Minibinder substitutions against a thioredoxin domain-containing protein

Target, a thioredoxin domain-containing protein: MVSLKESLGKITIVDFWASWCGPCRAENPNMVALYKDFHSKGLNIIGVSLDKDAAKWKEAIAKDKLVWTQVSHLKYWDEPIAAQYQVQVIPAPFILDASGKLIAKDLKGEALRAKIAELLSK

Starting binder: SHYSMKQFYKMRDYFFKKGDKEGLKKLYEAAEKKYDYLYKNGKKDSYEGVMVLIFLIFLRNNL

Every structure here, and every gain or loss in binding, is computed rather than measured.

1. Does the binder lose affinity with tyrosine in place of Glu32, leucine in place of Lys33 and leucine in place of Phe55? Yes, predicted affinity falls, and the start remains the incumbent, or best design so far. The old residues 32 and 33 only graze target Met1, as Phe55 does target Gln84. The variant has no reliable pose, so contacts cannot explain the loss.

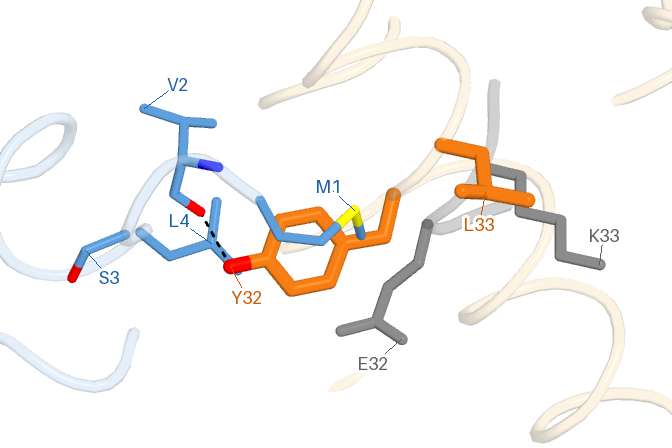
Tyrosine in place of Glu32 and leucine in place of Lys33 near target Met1 to Leu4, with old side chains gray, new ones orange and target residues blue. The close-ups each come from a single predicted structure, whose polar contacts are dashed; only those that persist from model to model count as bonds in the text.

2. Do glutamate in place of Tyr35 and lysine in place of Ile57 improve binding? No, it is predicted to worsen. In the incumbent, Tyr35 rests on target Ser3 and hydrogen-bonds to target Ser7, while Ile57 meets target Leu8 and Gly100. The variant's placement is uncertain, but charged side chains may be poor replacements for that packing.

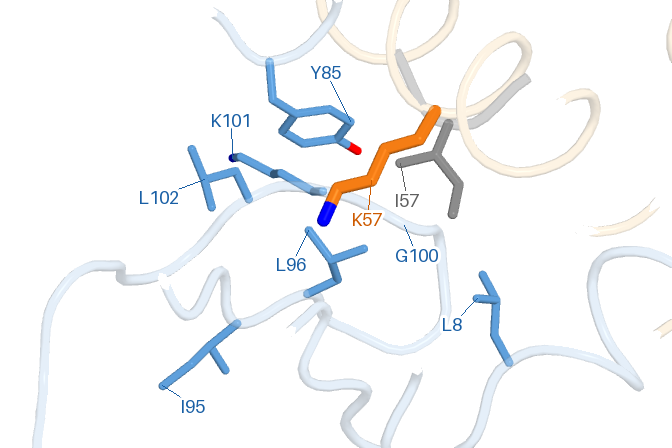
Lysine in place of Ile57, overlaid on the earlier pose near target Leu8, Leu96 and Gly100.

3. Do arginine in place of Lys33, leucine in place of Ile54 and tryptophan in place of Arg60 strengthen, weaken or preserve binding? They strengthen it, by this prediction, and the design becomes the incumbent. Arg33 settles against target Met1, which lysine only brushed. Leu54 keeps target Ile81, reaches the nonpolar strand residues Val14 and Ile46, and moves its backbone hydrogen bond from target Gln84 to Tyr85. Trp60 retains the bond to the backbone of target Ser99 and adds packing against target Leu4, Gly100 and Lys101. Burying more nonpolar surface probably helps, though no single substitution can be credited.

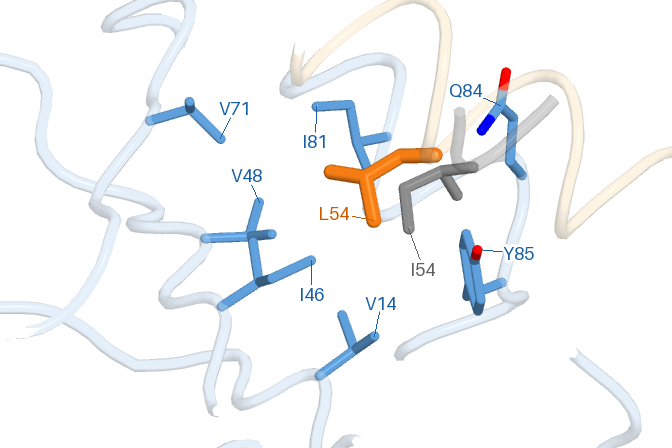
Leucine in place of Ile54 among target Val14, Ile46, Ile81 and Tyr85.

4. Is a design with phenylalanine in place of Asp36 and aspartate in place of Trp60 an upgrade or a downgrade? A large predicted downgrade, with no dependable pose. Phenylalanine's side chain cannot reproduce Asp36's hydrogen bond to the backbone of target Val2, and aspartate lacks the broad ring that lies against target Leu4, Gly100 and Lys101. Either loss could matter.

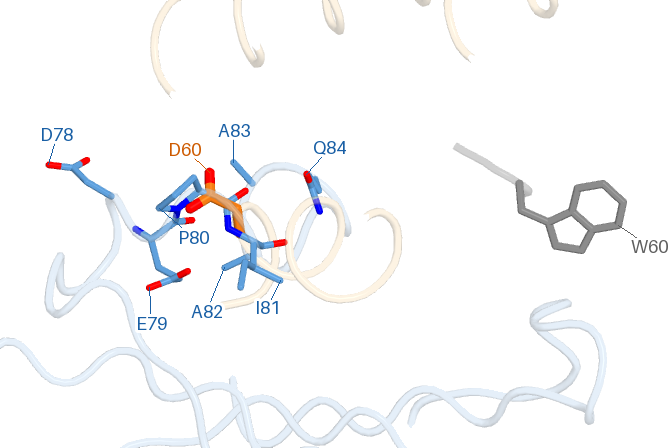
Aspartate in place of Trp60, overlaid on the earlier pose, with target Asp78 to Gln84 drawn.

5. Does tyrosine in place of Leu54 cost affinity? Yes, predicted affinity drops sharply. Leu54, on the binder's third helix, fits among target Val14, Ile46 and Ile81. The variant cannot be placed with confidence, but this greasy site probably has neither room for the ring nor a partner for its hydroxyl.

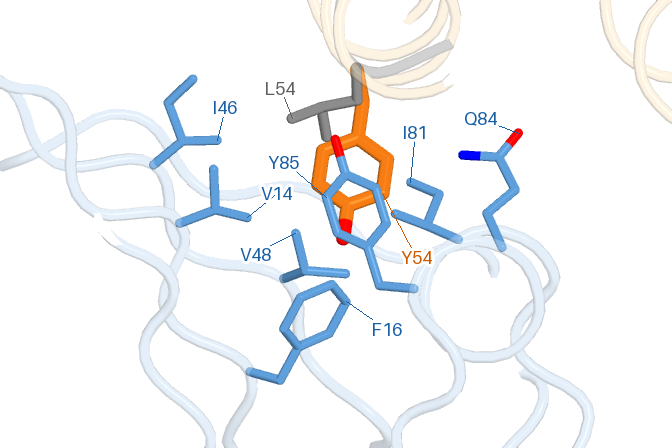
Tyrosine in place of Leu54, overlaid on the earlier pose near target Val14, Ile46 and Ile81.

6. Is binding better with histidine in place of Asp36, arginine in place of Leu53 and tyrosine in place of Phe58? No, it is modelled as worse. His36 and Tyr58 keep their predecessors' contacts. Arg53, however, only skims target Ser7 and Leu8, where leucine packed, and binder Trp60 loses target Leu4. A charge at this partly nonpolar spot is a plausible cause, though it is not tested alone.

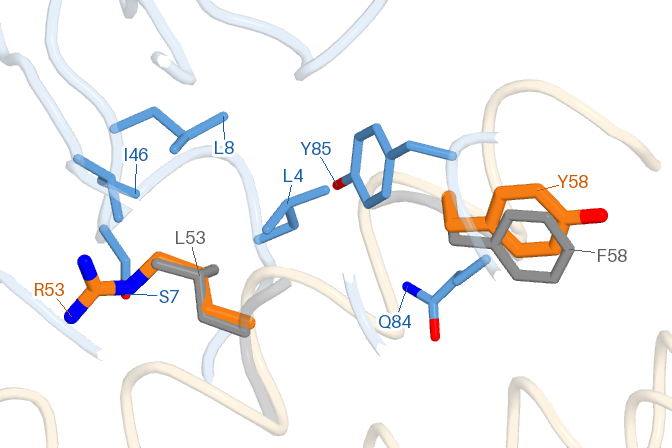
Arginine in place of Leu53 and tyrosine in place of Phe58, with target Ser7, Leu8, Gln84 and Tyr85.

7. What is the best estimate for leucine in place of Glu32 and leucine in place of Met51? Predicted binding is much stronger, and both pass into a new incumbent. Glu32 hardly reached target Met1, whereas Leu32 lies against both Met1 and Leu4, a good nonpolar match. Binder position 51 trades target His73 for Ile81. Along the binder's second helix, Tyr35 and Tyr39 gain packing against target Ser3, and Asp36 now hydrogen-bonds to that serine instead of target Val2.

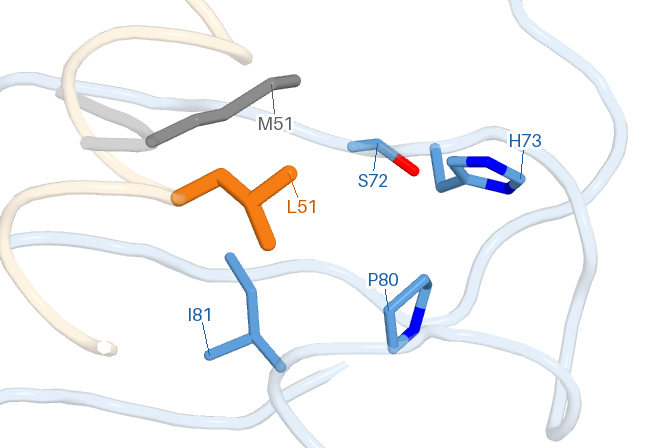
Leucine in place of Met51 near target His73, Pro80 and Ile81.

8. Do glutamate in place of Tyr35, proline in place of Leu53 and glutamine in place of Phe58 make an upgrade or a downgrade? A steep computed downgrade, without a trustworthy pose. The design removes aromatic packing at target Ser3 and Ser7 and at target Gln84 and Tyr85. Proline may also distort the third helix where Leu53 meets target Ser7.

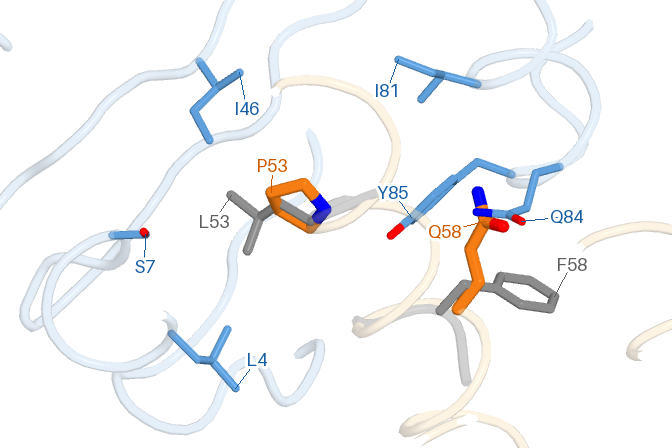
Glutamine in place of Phe58 and proline in place of Leu53, overlaid on the earlier pose near target Ser7, Gln84 and Tyr85.

9. Is affinity lost with phenylalanine in place of Leu56, valine in place of Phe58 and aspartate in place of Asn61? Yes, the predicted loss is large, and no clear pose emerges. Leu56 has no lasting target contact, but Phe58 covers target Gln84 and Tyr85, and Asn61 hydrogen-bonds to the backbone of target Gly100 and Leu102. Valine's shorter reach and aspartate's lack of a side-chain donor could both contribute.

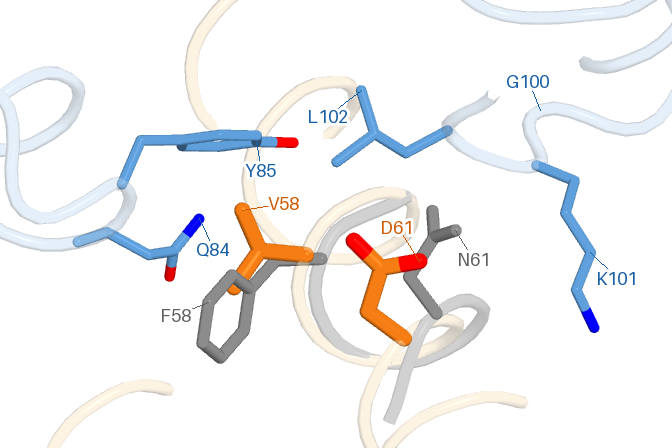
Aspartate in place of Asn61 and valine in place of Phe58, overlaid on the earlier pose near target Tyr85, Gly100 and Leu102.

10. Does arginine in place of Trp60 make the binder hold better? No, predicted binding is far worse. Arginine still reaches the target's Ser99 to Lys101 loop and even adds a hydrogen bond, so local contacts do not explain the result. Farther away, binder Leu32 loses target Leu4, and binder Tyr35 and Asp36 lose target Ser3, suggesting that tryptophan helps seat the whole binder.

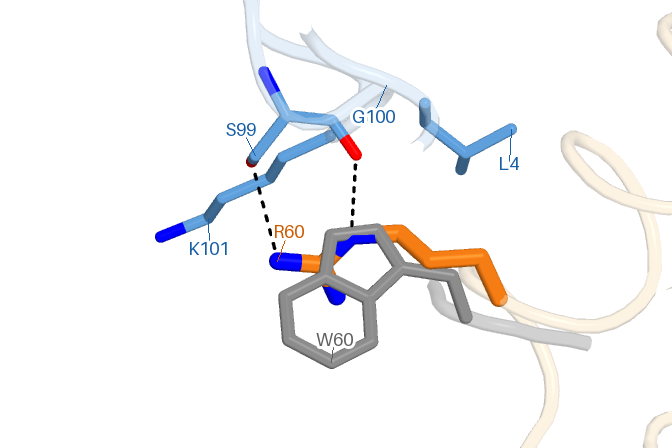
Arginine in place of Trp60 beside target Leu4, Ser99, Gly100 and Lys101.

11. Do leucine in place of Val50 and alanine in place of Leu51 strengthen, weaken or preserve binding? They weaken it greatly, as computed. Leu50 keeps target Val71 but exchanges the nonpolar Ile46 for Thr69, and Ala51 scarcely reaches target Ile81, where leucine packed. Hydrogen bonds from binder Asp45 to target Thr69 and binder Tyr47 to target Glu79 also disappear. This design alone cannot apportion the blame.

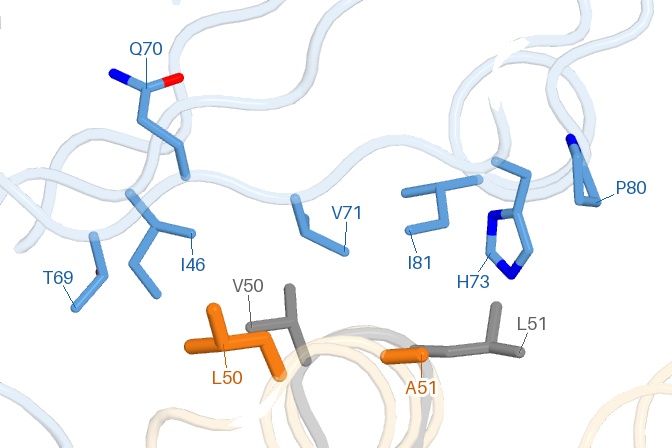
Leucine in place of Val50 and alanine in place of Leu51, with target Ile46, Thr69, Val71 and Ile81.

12. Is it a step up or down to put tyrosine in place of Leu51, isoleucine in place of Leu53 and glutamate in place of Phe58? A long step down in predicted binding. Tyr51 adds contacts with target Val71 to His73, Ile53 moves from target Ser7 to Leu4, and Glu58 stays on target Gln84 and Tyr85 without the backbone hydrogen bond. The binder shifts and its Leu32 leaves target Met1 and Leu4, so the new contacts may come at the expense of overall fit.

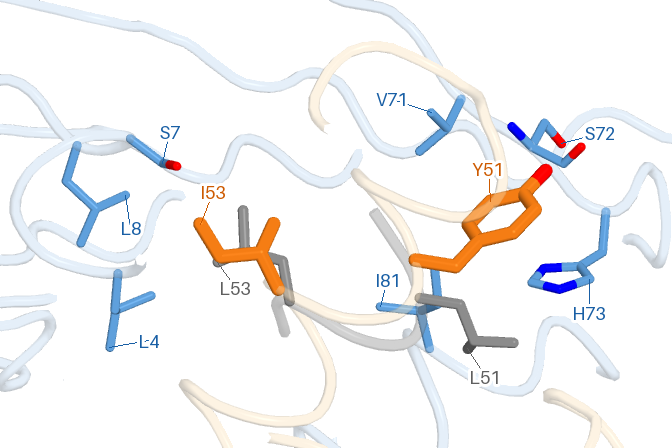
Tyrosine in place of Leu51 and isoleucine in place of Leu53, with target Leu4, Ser7, His73 and Ile81.

13. Does affinity fall with phenylalanine in place of Tyr28, methionine in place of Ile57 and tyrosine in place of Phe58? Yes, the expected fall is large. Binder position 28 remains marginal, and Met57 extends beyond target Leu96 to Leu4, Leu8 and Gly100. But Tyr58 lacks the backbone hydrogen bond to target Tyr85, binder Asp45 leaves target Thr69, and binder Leu32 loses target Leu4. These scattered losses may outweigh methionine's wider reach.

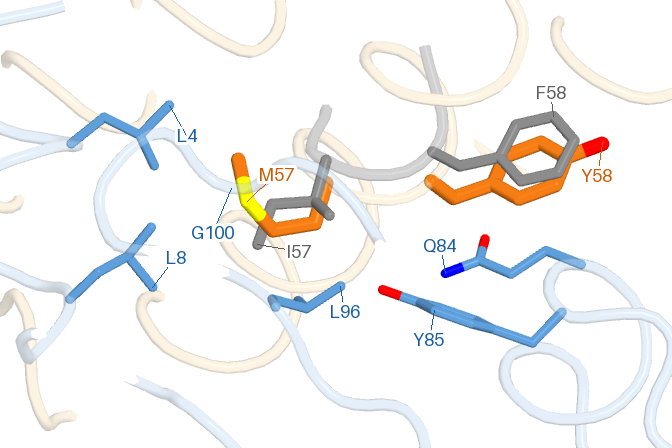
Methionine in place of Ile57 and tyrosine in place of Phe58, with target Leu8, Tyr85 and Leu96.

14. Do histidine in place of Ser46 and alanine in place of Val50 help binding? No, it is predicted to be much worse. Binder loop position 46 contributes little contact either way. Val50 sits against target Ile46 and Val71, whereas alanine only brushes target Thr69 and Val71. The binder moves and loses contacts at target Ser3, perhaps because alanine underfills the site.

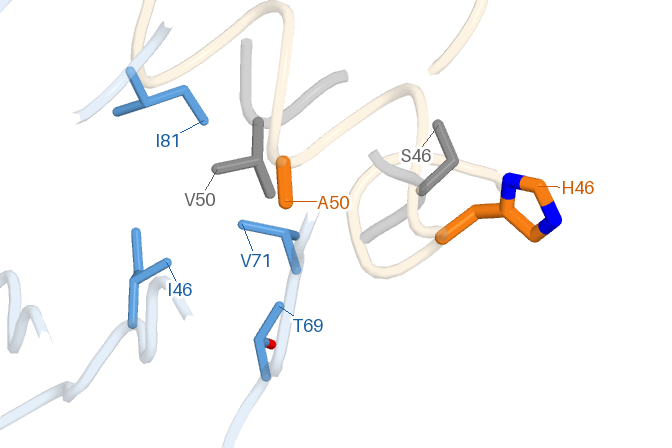
Alanine in place of Val50 and histidine in place of Ser46, with target Ile46, Thr69 and Val71.

15. Is binding strengthened, weakened or preserved by valine in place of Tyr47 and tyrosine in place of Phe58? It is greatly weakened, by this prediction. Tyr47 spans target Val71, Ser72, His73 and Ile81 and hydrogen-bonds to target Glu79, while valine merely grazes Val71. Tyr58 keeps its packing but lacks the backbone hydrogen bond. Losing Tyr47's ring and hydroxyl seems the likelier cause, though it is not isolated.

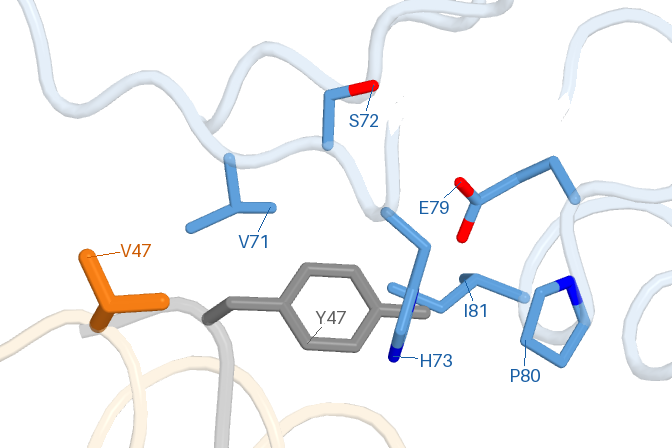
Valine in place of Tyr47 near target Val71, His73, Glu79 and Ile81.

16. Is glutamate in place of Leu32 an upgrade or a downgrade? A major predicted downgrade. Glutamate still meets target Met1 but loses Leu4, the binder shifts, and its Tyr35, Asp36 and Tyr39 lose their contacts with target Ser3. This reversal isolates the value of Leu32, whose nonpolar side chain probably steadies the second helix against the target.

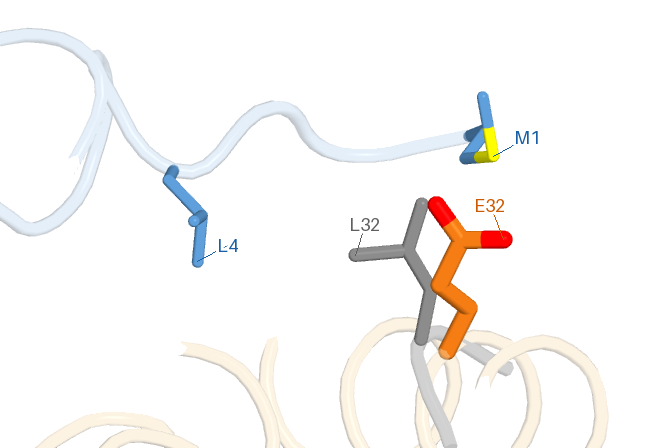
Glutamate in place of Leu32 beside target Met1 and Leu4.

17. Does the binder lose affinity with just alanine in place of Leu51? No, it gains predicted affinity and becomes the incumbent. Alanine rests against target Ile81 as leucine did, so the contacts do not explain the gain; a smaller side chain may simply fit more easily. The loss in design 11 therefore points to binder Leu50, alone or combined with Ala51.

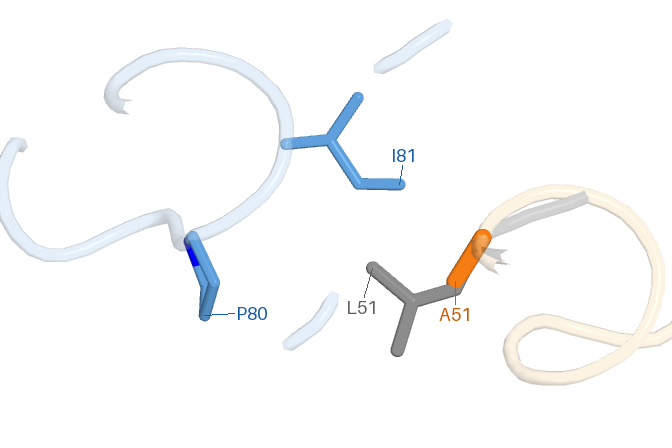
Alanine in place of Leu51 beside target Pro80 and Ile81.

18. Does serine in place of Asp36 improve binding? No, it is predicted to be far worse. Asp36 hydrogen-bonds to target Ser3, at the start of a helix, where a negative charge is often welcome. Shorter, neutral serine may not sustain that link, although there is no reliable pose to confirm this.

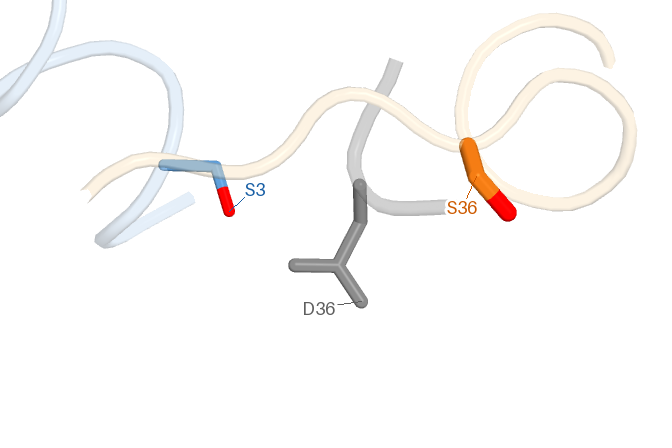
Serine in place of Asp36, overlaid on the earlier pose beside target Ser3.

Design 17 is the best overall, with a confidently modelled interface and far better predicted binding than the start. It carries forward Leu32, Arg33, Ala51, Leu54 and Trp60.

Final binder: SHYSMKQFYKMRDYFFKKGDKEGLKKLYEAALRKYDYLYKNGKKDSYEGVAVLLFLIFLWNNL

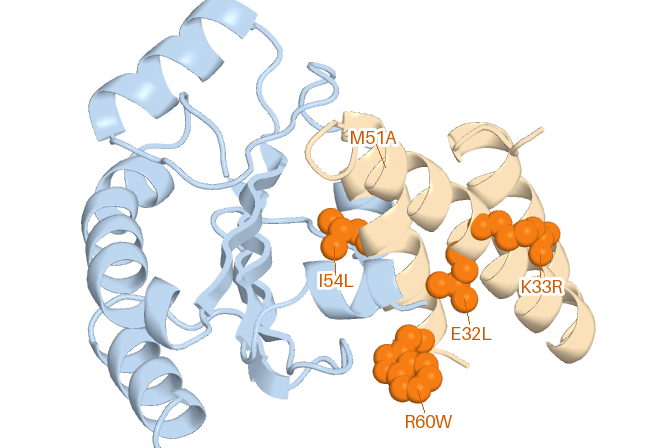
The final complex, with the target pale blue, the binder pale orange and side chains that differ from the start as orange spheres.

The predictions favor a third helix with carefully sized nonpolar side chains: Val50 against target Ile46 and Val71, a small Ala51 against target Ile81, Leu54 against target Val14, Ile81 and Tyr85, and Leu53 and Ile57 toward target Ser7, Leu8 and Leu96. Aromatic residues surround them, with Tyr47 at the target's Val71 to Glu79 region, Phe58 at target Gln84 and Tyr85, and Trp60 at the target's Ser99 loop, whose backbone also bonds to binder Asn61. On the second helix, they favor nonpolar Leu32, although it is not among the final model's main contacts, together with Asp36 bonding to target Ser3, and Tyr35 and Tyr39 bonding to target Ser7 and Glu6.

Single substitutions argue against glutamate at binder position 32, serine at 36, tyrosine at 54, and arginine at 60. Combined substitutions suggest, less firmly, avoiding charges at packing positions, proline within the third helix, a resized position 50, and replacement of Tyr47 or Phe58. Across these predictions, extra contacts at one position seem to matter less than keeping both helices seated.